# Editing an antibody Fv against UPF0145 protein W823_26935

The target, UPF0145 protein W823_26935 from Actinomycetes: MMGRRRIVSFMIIVTTNDIPGYRITYTFGECFGLTVRSRNIGSNLGAGFKAMAGGELKGVTQLLHDCRQEALQRLATEAQQRGANAVVAFRFETTEFGGTGIEVCAYGTAVGVEALPGTTPPA

The starting Fv, with heavy chain (HC) and light chain (LC) each numbered sequentially: VH: EVQLVESGPGLVKPSETLSLTCTVSRFSVRNFSQTWIRQPPGKGLEWIGGIDPRGDTYYSSWAKSRVTISVDTSKNQFSLKLSSVTAADTAVYYCARVLDSYFGPSASIDLWGQGTLVTVSS VL: DIQMTQSPSSLSASVGDRVTITCQSIKSADDISVGWYQQKPGKAPKLLIYEASNLLSGVPSRFSGSGSGTDFTLTISSLQPEDFATYYCAGYDDDTDLFTFGQGTKVEIK

Folding the sequences together gives this model.
């Protein structure tokens, strides 16, 4: 028998203050996940040339996408450790560090939620 | 503070069923996967099995024939039954919480009970 | 079930030493999730590192993990008195949803 794939995370993360169909039953407080990347992105000749042409920098786009996913994963992990099954008011924040790197922070409020009658959990 | 507590008889006779309950506080068993691990005295950790929020169970290959893991959401508890025990089943038994990945299918065991010794003896 | 082969089984080290413990799996880093656990005598294990390299919140930064191919490594950059313990790796196989622990590595004071 083939092995069974596990459903990816039971955590719900939203940018809103509530989740339709769910009731917040407990608040664990603020929660965040960080990642920091080197400023050497975009310093090579290829990245500089594409920026001058105004087109998409696919290598930089992929790196920034990966940074956001990593920060979000760390937010979800921190929320889980506290016992939360949801994060509300989720936001990203980005900051440059004096020439050394770029920080990506995912943050929000870690909460416990329960489905209201008739609510089907997201797939 | 203690969030998972194992309970049950500390002594079990050979051929009988070992039965343990894990009482959970500060999080809901409905929202997390749970697992059982054992450690024979002076030996390493041995994973037994687990149960996820949908109620699906997973067992190590040695456990499949003798182990049942179940959950009682109304009591916020989950349990282990191990049938036909022998002296080789003498161990400290831990209940624990599974930490899931948000994007990938990965897991680890982040929160452990203190463990309870179960001795199999006549 | 996957197999996790951990080495060494024990080691002796002094405070301040760099310590490296390895764990090997038949499956590559792309197909399993490796965690590292610390256990002191009479206590439950405690998770240090998840997904091979991610340090759990509250774990000292001298602990680090890495994984490449079938090889996974726990490193303690400067051993402290509280780090004398037994360390376990465990692999989670996402095809079967099964965990397997390595045999453990006892880190002792020299």
């Amino acid at each position: 028998m083939m092995g069974r794939r596990r459903i990816v995370s039971f955590m719900i993360i939203v940018t809103t203050n509530d989740i339709p169909g769910y009731r917040i039953t407990y608040t664990f407080g603020e929660c965040f996940g960080l990642t920091v990347r080197s400023r050497n992105i975009g310093s090579n000749l290829g990245a500089g040339f594409k920026a001058m042409a105004g087109g998409e920098l696919k290598g930089v786009t992929q790196l920034l996408h990966d940074c956001r996913q990593e920060a979000l994963q760390r937010l979800a992990t921190e929320a889980q450790q506290r016992g939360a099954n949801a994060v509300v008011a989720f936001r990203f924040e980005t900051t440059e560090f004096g020439g050394t790197g770029i920080e990506v922070c995912a943050y929000g409020t870690a909460v416990g939620v329960e489905a209201l009658p008739g609510t089907t959990p997201p797939a | 503070e203690v969030q998972l507590v194992e309970s049950g008889p500390g002594l079990v006779k050979p051929s009988e069923t070992l039965s343990l309950t894990c009482t959970v506080s500060r999080f809901s068993v409905r929202n997390f996967s749970q697992t059982w691990i054992r450690q024979p005295p002076g030996k390493g950790l041995e994973w037994i099995g687990g149960i996820d929020p949908r109620g699906d169970t997973y067992y190590s290959s040695w456990a499949k024939s003798r182990v049942t893991i179940s959950v009682d959401t109304s009591k916020n508890q989950f349990s282990l039954k191990l049938s036909s025990v022998t002296a080789a089943d003498t161990a400290v038994y831990y209940c624990a919480r599974v930490l899931d990945s948000y994007f990938g299918p990965s897991a680890s065991i982040d929160l452990w009970g203190q463990g309870t010794l179960v001795t199999v003896s006549s | 079930d996957i197999q996790m082969t951990q080495s060494p089984s024990s080691l002796s080290a002094s405070v301040g030493d760099r310590v490296t413990i390895t764990c090997q799996s038949i499956k590559s880093a792309d197909d399993i999730s490796v965690g590292w656990y610390q256990q002191k005598p009479g206590k439950a294990p405690k998770l240090l590192i998840y997904e091979a390299s991610n340090l759990l919140s509250g774990v000292p930064s001298r602990f680090s993990g890495s994984g490449s191919g079938t090889d996974f490594t726990l490193t303690i950059s400067s051993l402290q008195p509280e780090d004398f313990a037994t360390y376990y790796c465990a692999g989670y196989d996402d095809d079967t949803d099964l965990f397997t622990f390595g045999q453990g590595t006892k880190v002792e004071i020299k």

All structures and effects on binding described here came from computation rather than experiment.

## CDR-H3, CDR-H2 and the light-chain framework

Trial 1 made LC Tyr50Asp, replacing a framework ring that lay against Thr77 in the target's helix. Predicted affinity decreased sharply. No reliable complex emerged, probably because a short, charged side chain could not cover the threonine as the ring had.

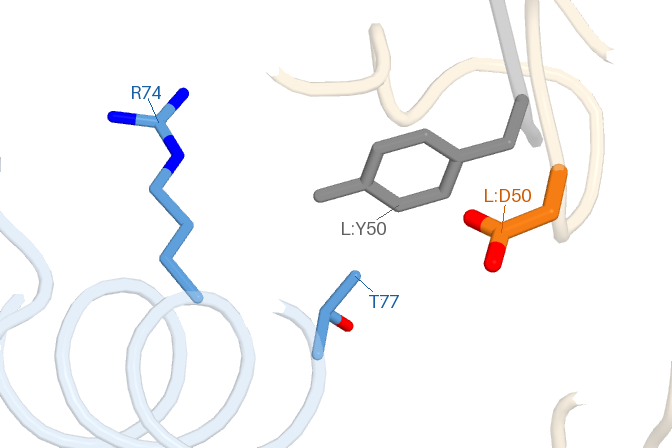
LC Tyr50Asp near target Arg74 and Thr77, with the old side chain gray, the new one orange and target residues blue. Throughout, dashed lines are the polar contacts of just the one model drawn; the description keeps to bonds found in a majority of the models.

Trial 2, HC Leu99Ala, changed a CDR-H3 residue resting on target Thr77 and Gln80. The modelled interaction got much weaker, and the binding position became uncertain. Alanine likely left a gap against the helix.

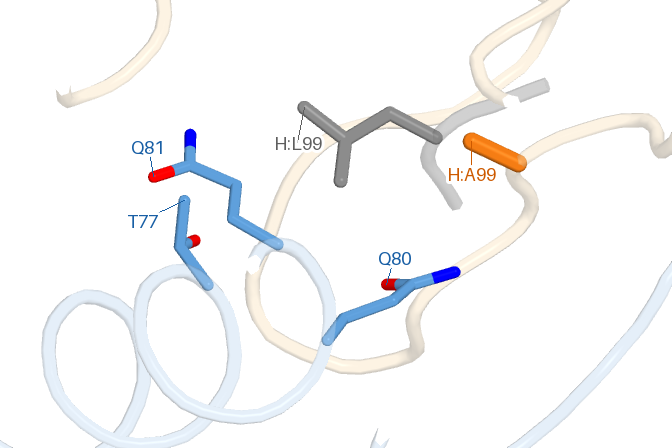
HC Leu99Ala beside target Thr77, Gln80 and Gln81.

Trial 3 introduced HC Tyr58Val in CDR-H2, where the tyrosine had no consistent contact with the target. It was expected to hurt badly. The variant lacked a dependable pose, a result the contacts did not explain.

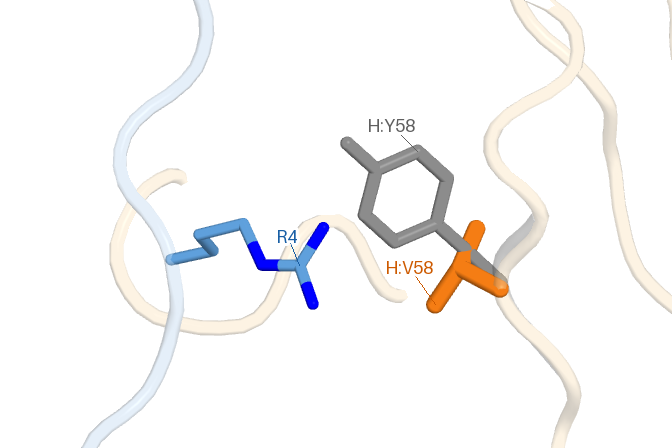
HC Tyr58Val, overlaid on the earlier design's pose, near target Arg4.

Trial 4 was HC Tyr102Trp. This CDR-H3 tyrosine nestled among target Met11, Ile13, Leu72, Gln73 and Ala76, and its backbone hydrogen-bonded to Gln73. The variant underperformed greatly in silico. It could not be placed reliably, suggesting that the indole was too bulky for this largely hydrophobic pocket. The starting Fv remained the working design.

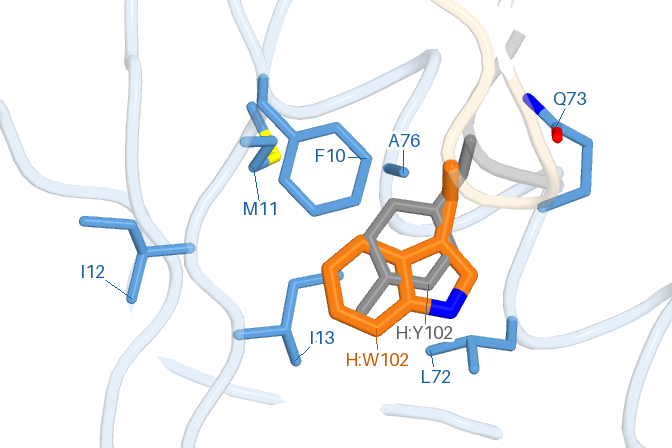
HC Tyr102Trp among target Phe10 to Ile13, Leu72, Gln73 and Ala76.

## The target's helix

Trial 5 combined HC Leu99Ile/LC Asn54Tyr. The leucine lay on target Thr77 and Gln80, while the CDR-L2 asparagine only grazed Arg74. Predicted affinity increased, and this became the working design. HC Ile99 kept the Gln80 contact, and LC Tyr54 spread across target Glu70, Gln73 and Arg74. HC Ser33, Asp56 and Tyr58 also engaged the target's N-terminal loop, although HC Pro53 left Phe10 and HC Phe103 lost a backbone hydrogen bond to Gln73. Broader helix coverage plausibly helped, but neither edit was tested alone.

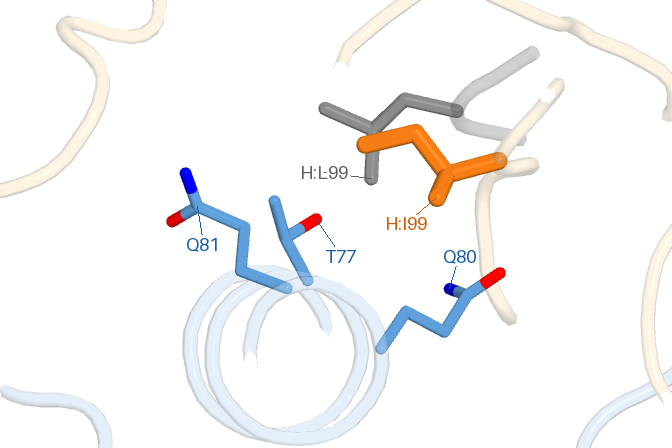
HC Leu99Ile beside target Thr77, Gln80 and Gln81.

Trial 6 tried HC Tyr102Arg, with the tyrosine now touching target Ile13, Leu72 and Ala76. The variant was predicted to bind more weakly and was dropped. Arginine preserved the backbone bond to Gln73 and contact with Ile13 and Ala76, but lost Leu72. A flexible, charged chain probably filled the pocket less well than tyrosine.

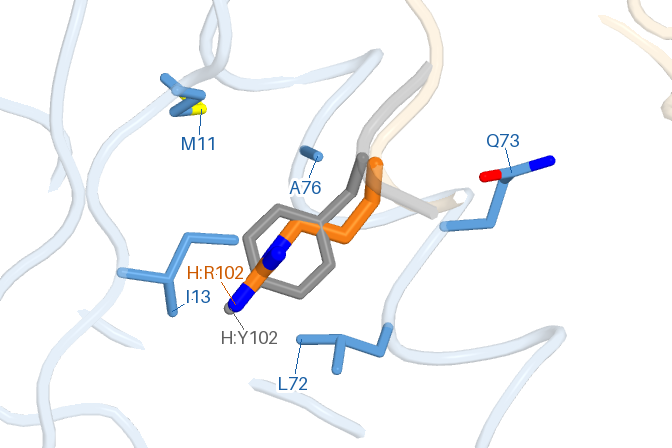
HC Tyr102Arg among target Met11, Ile13, Leu72, Gln73 and Ala76.

Trial 7 made HC Arg97Asn/Ile99Ser/Tyr102Leu, all in CDR-H3. The arginine hydrogen-bonded to the backbone of target Gln80 and Gln81, the isoleucine touched Gln80, and the tyrosine occupied its pocket. Predicted affinity decreased steeply, so none was kept. No trustworthy pose remained, perhaps because shrinking these side chains together removed both polar reach and packing.

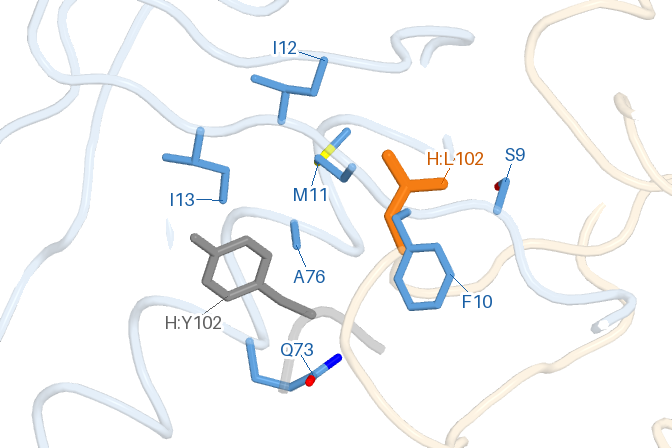
HC Tyr102Leu, overlaid on the earlier design's pose, near target Ser9 to Ile13, Gln73 and Ala76.

## The N-terminal loop and the interface rim

Trial 8 brought together HC Arg26Ser/HC Ser101Thr/LC Asp95Asn. The HC residues brushed target Phe28 and Gln73 respectively, and the backbone of LC Asp95 hydrogen-bonded to Arg4. The modelled interaction got weaker, leaving the working design unchanged. HC Thr101 settled against Gln73 and HC Ser26 skimmed Arg82, but LC Asn95 lost the Arg4 bond and HC Asp56 lost its salt bridge to Arg5. A looser hold on this basic loop may have been responsible.

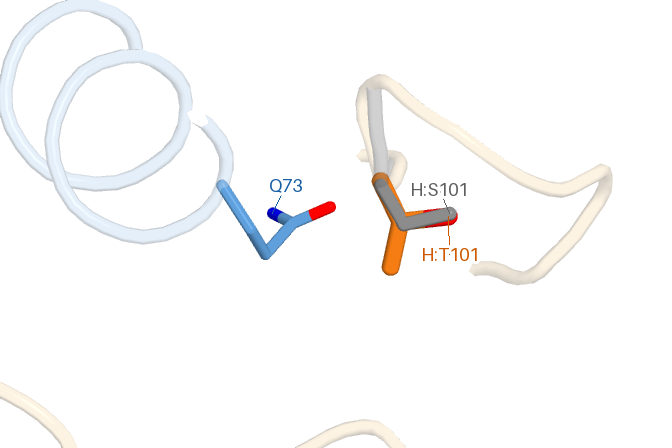
HC Ser101Thr next to target Gln73.

Trial 9 tested HC Ser33His in CDR-H1, where serine hydrogen-bonded to the backbone of target Ile7. Predicted affinity held about steady, and the edit was not adopted. Histidine traded that bond for packing against Ile7, Val8 and Phe10. Other contacts shifted too, with HC Pro53 regaining Phe10 and HC Tyr58 losing Arg6, so gains and losses apparently cancelled.

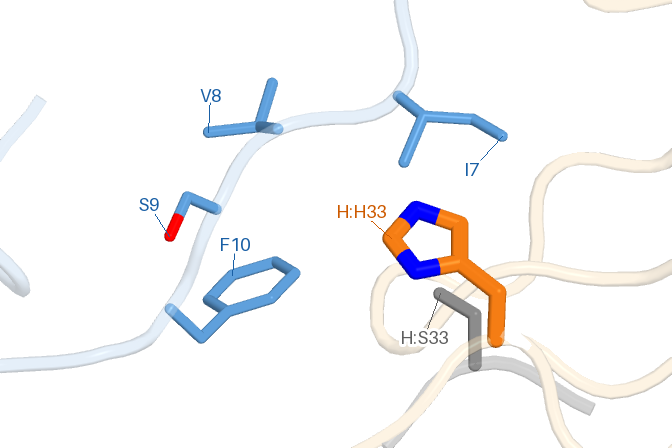
HC Ser33His alongside target Ile7, Val8, Ser9 and Phe10.

Trial 10 was LC Asp94Ala, at a CDR-L3 residue whose backbone hydrogen-bonded to target Arg4. It outperformed the working design in silico and replaced it. Alanine lost that bond and made only glancing contact with Arg5, so the contacts left the gain unexplained.

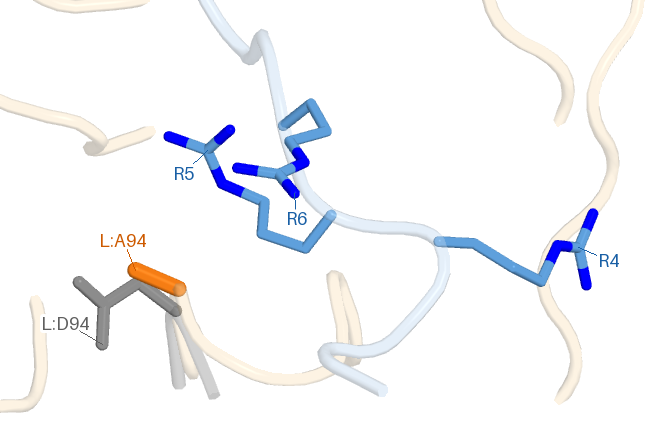
LC Asp94Ala near target Arg4, Arg5 and Arg6.

Trial 11 made HC Asp52His/Tyr58Asn/Asp110Arg. In CDR-H2, the aspartate lay against target Phe10 and the tyrosine grazed Arg4, while HC Asp110 in CDR-H3 brushed Gln81. The set was expected to hurt severely and was discarded. The pose became unreliable. Losing negative charge near an arginine-rich loop could have contributed, as could replacing HC Tyr58, which had been costly on its own.

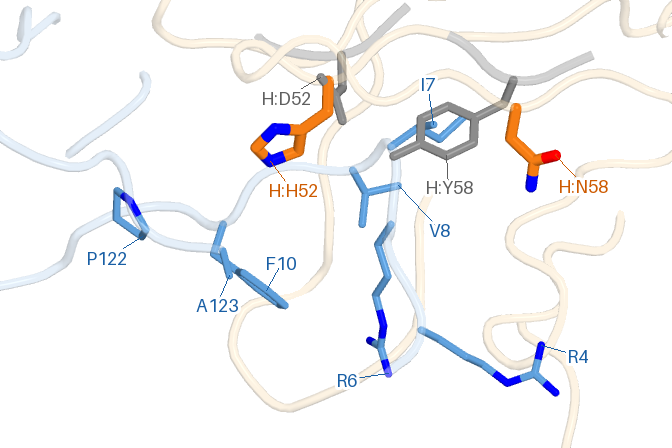
HC Asp52His/Tyr58Asn near target Arg4, Arg6, Ile7, Val8 and Phe10.

## The Phe10 patch and both ends of the helix

Trial 12 paired HC Arg54Ile/Phe103His. The CDR-H2 arginine rested on target Phe10, and the CDR-H3 phenylalanine on Gln69 and Leu72. This variant was predicted to bind far more weakly and was set aside. HC His103 kept those helix contacts, added Gln73 and hydrogen-bonded to the Gln69 backbone. However, HC Ile54 made no lasting contact, and LC Ser57 lost its bond to target Glu78. Either uncovering Phe10 or putting a polar ring beside Leu72 might have been costly.

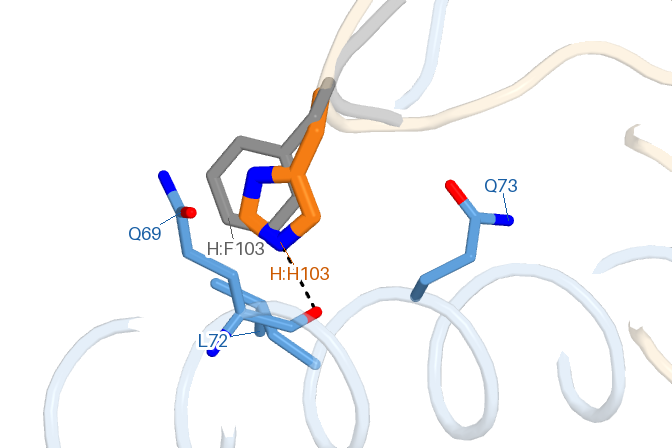
HC Phe103His against target Gln69, Leu72 and Gln73.

Trial 13 combined HC Phe32Tyr/HC Asp100Leu/LC Ser57His. The CDR-H1 phenylalanine covered target Gln80, Gly83 and Ala84 at the helix end. The CDR-H3 aspartate touched Val8 and hydrogen-bonded to the Ser9 backbone, and the CDR-L2 serine bonded to Glu78. The modelled interaction got far weaker, and the edits were dropped. No convincing complex formed. Leucine could not have supplied the aspartate's side-chain hydrogen bond, though the other edits may have mattered as much.

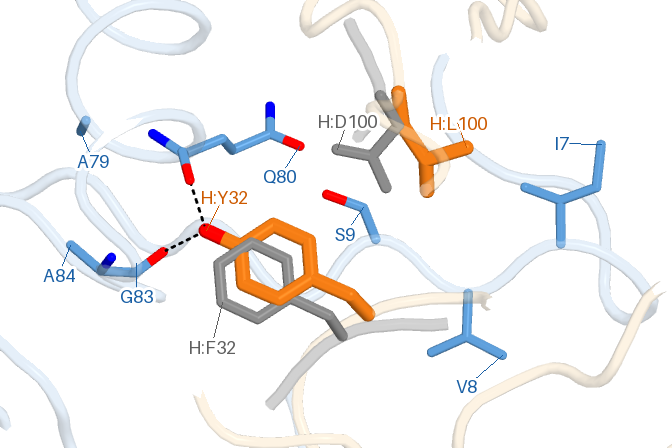
HC Asp100Leu/Phe32Tyr near target Ile7 to Ser9, Ala79, Gln80, Gly83 and Ala84.

Trial 14 introduced HC Phe103Ile/HC Gly104Arg/LC Phe99Trp. Only HC Phe103 had steady target contacts, with Gln69 and Leu72. The variant was predicted to bind more tightly and became the working design. HC Ile103 retained both contacts and added Gln73, which also gained a hydrogen bond from HC Arg104 and packing from HC Ser101. LC Trp99 had no stable target contact, while LC Tyr50 and Ser57 lost their bonds to target Thr77 and Glu78. Enclosing Gln73 may have outweighed those losses, but no single edit could be credited.

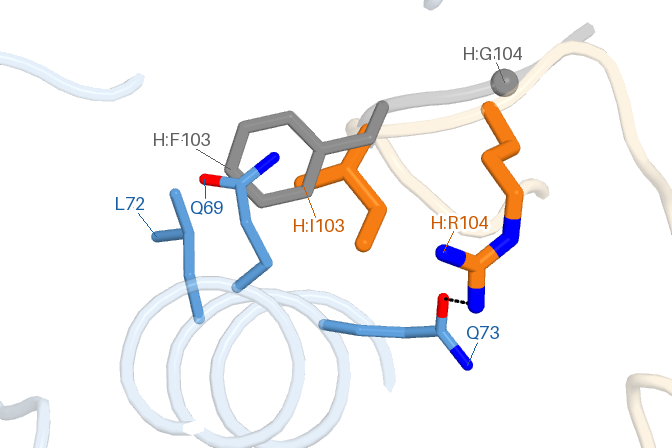
HC Phe103Ile/Gly104Arg around target Gln69, Leu72 and Gln73.

Trial 15 made LC Ser57Gln/Asp95Glu. The serine now only skimmed target Glu78, and the aspartate Gly3 and Arg5. Predicted affinity was essentially unchanged, so the working design stayed. LC Gln57 leaned on Glu78 and LC Glu95 still just reached Arg5, but HC Arg104 lost its Gln73 bond, possibly offsetting any gain.

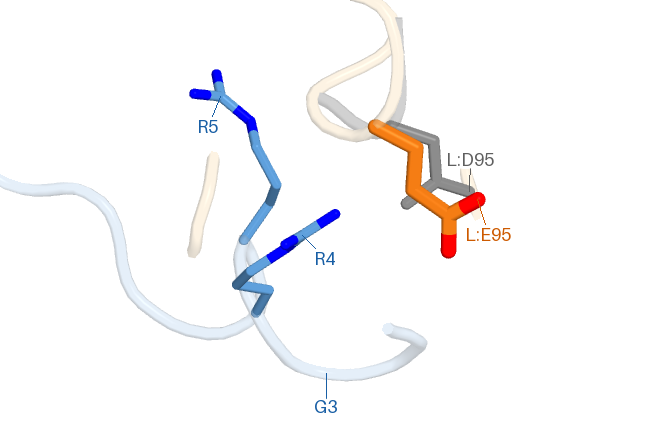
LC Asp95Glu near target Gly3, Arg4 and Arg5.

Trial 16 was HC Pro53Glu/Arg54His. Both residues lay against target Phe10, with the arginine also near the like-charged Arg5. The pair underperformed in silico and was not kept. HC Glu53 only brushed Ser9, HC His54 had no persistent contact, and HC Asp52 also left Phe10. HC Asp100 exchanged its Ser9 contacts for a salt bridge to Arg6. Losing the Phe10 patch probably cost more than removing the repulsion saved.

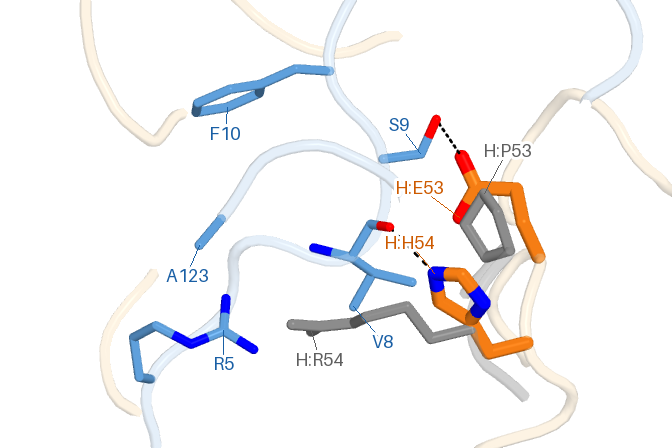
HC Pro53Glu/Arg54His near target Arg5, Val8, Ser9 and Phe10.

## The interface as a whole

The best design came from trial 14 and carried HC Leu99Ile/Phe103Ile/Gly104Arg with LC Asn54Tyr/Asp94Ala/Phe99Trp. It was predicted to bind much more tightly than the starting Fv, although its modelled interface was only moderately certain.

Its sequences: VH: EVQLVESGPGLVKPSETLSLTCTVSRFSVRNFSQTWIRQPPGKGLEWIGGIDPRGDTYYSSWAKSRVTISVDTSKNQFSLKLSSVTAADTAVYYCARVIDSYIRPSASIDLWGQGTLVTVSS VL: DIQMTQSPSSLSASVGDRVTITCQSIKSADDISVGWYQQKPGKAPKLLIYEASYLLSGVPSRFSGSGSGTDFTLTISSLQPEDFATYYCAGYDADTDLWTFGQGTKVEIK

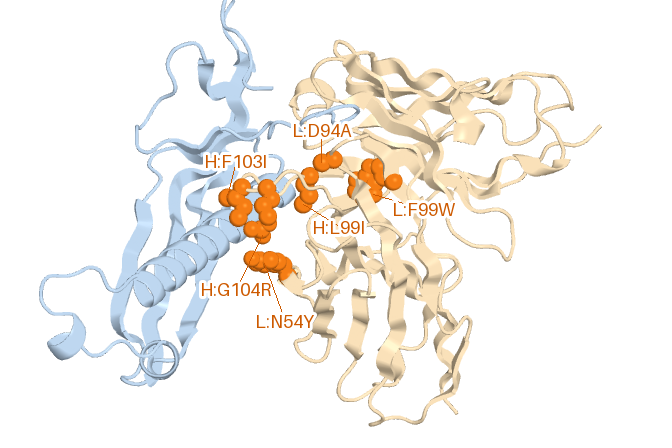
The whole final complex, with the target pale blue, the binder pale orange and side chains that differ from the start as orange spheres.

The predictions favored broad coverage of the target's Gln69 to Gln81 helix, with tyrosine at LC 50 and a branched hydrophobic residue at HC 99. They also favored tyrosine at HC 102, filling the pocket around target Met11, Ile13, Leu72 and Ala76. With support only from combined edits, they leaned toward LC Tyr54, HC Ile103 and HC Arg104 around Gln73, and toward keeping HC Arg97 and Phe32 at the helix end.

On the N-terminal loop, the preferred model covered target Phe10 with HC Asp52, Pro53 and Arg54, and placed acidic HC Asp100 and LC Asp97 at Ser9 and Arg5. Acids were not favored everywhere, since alanine did better at LC 94. The predictions argued against aspartate at LC 50, alanine at HC 99, tryptophan or arginine at HC 102, and uncovering Phe10. They also discouraged replacing HC Tyr58, however little of the target it touched.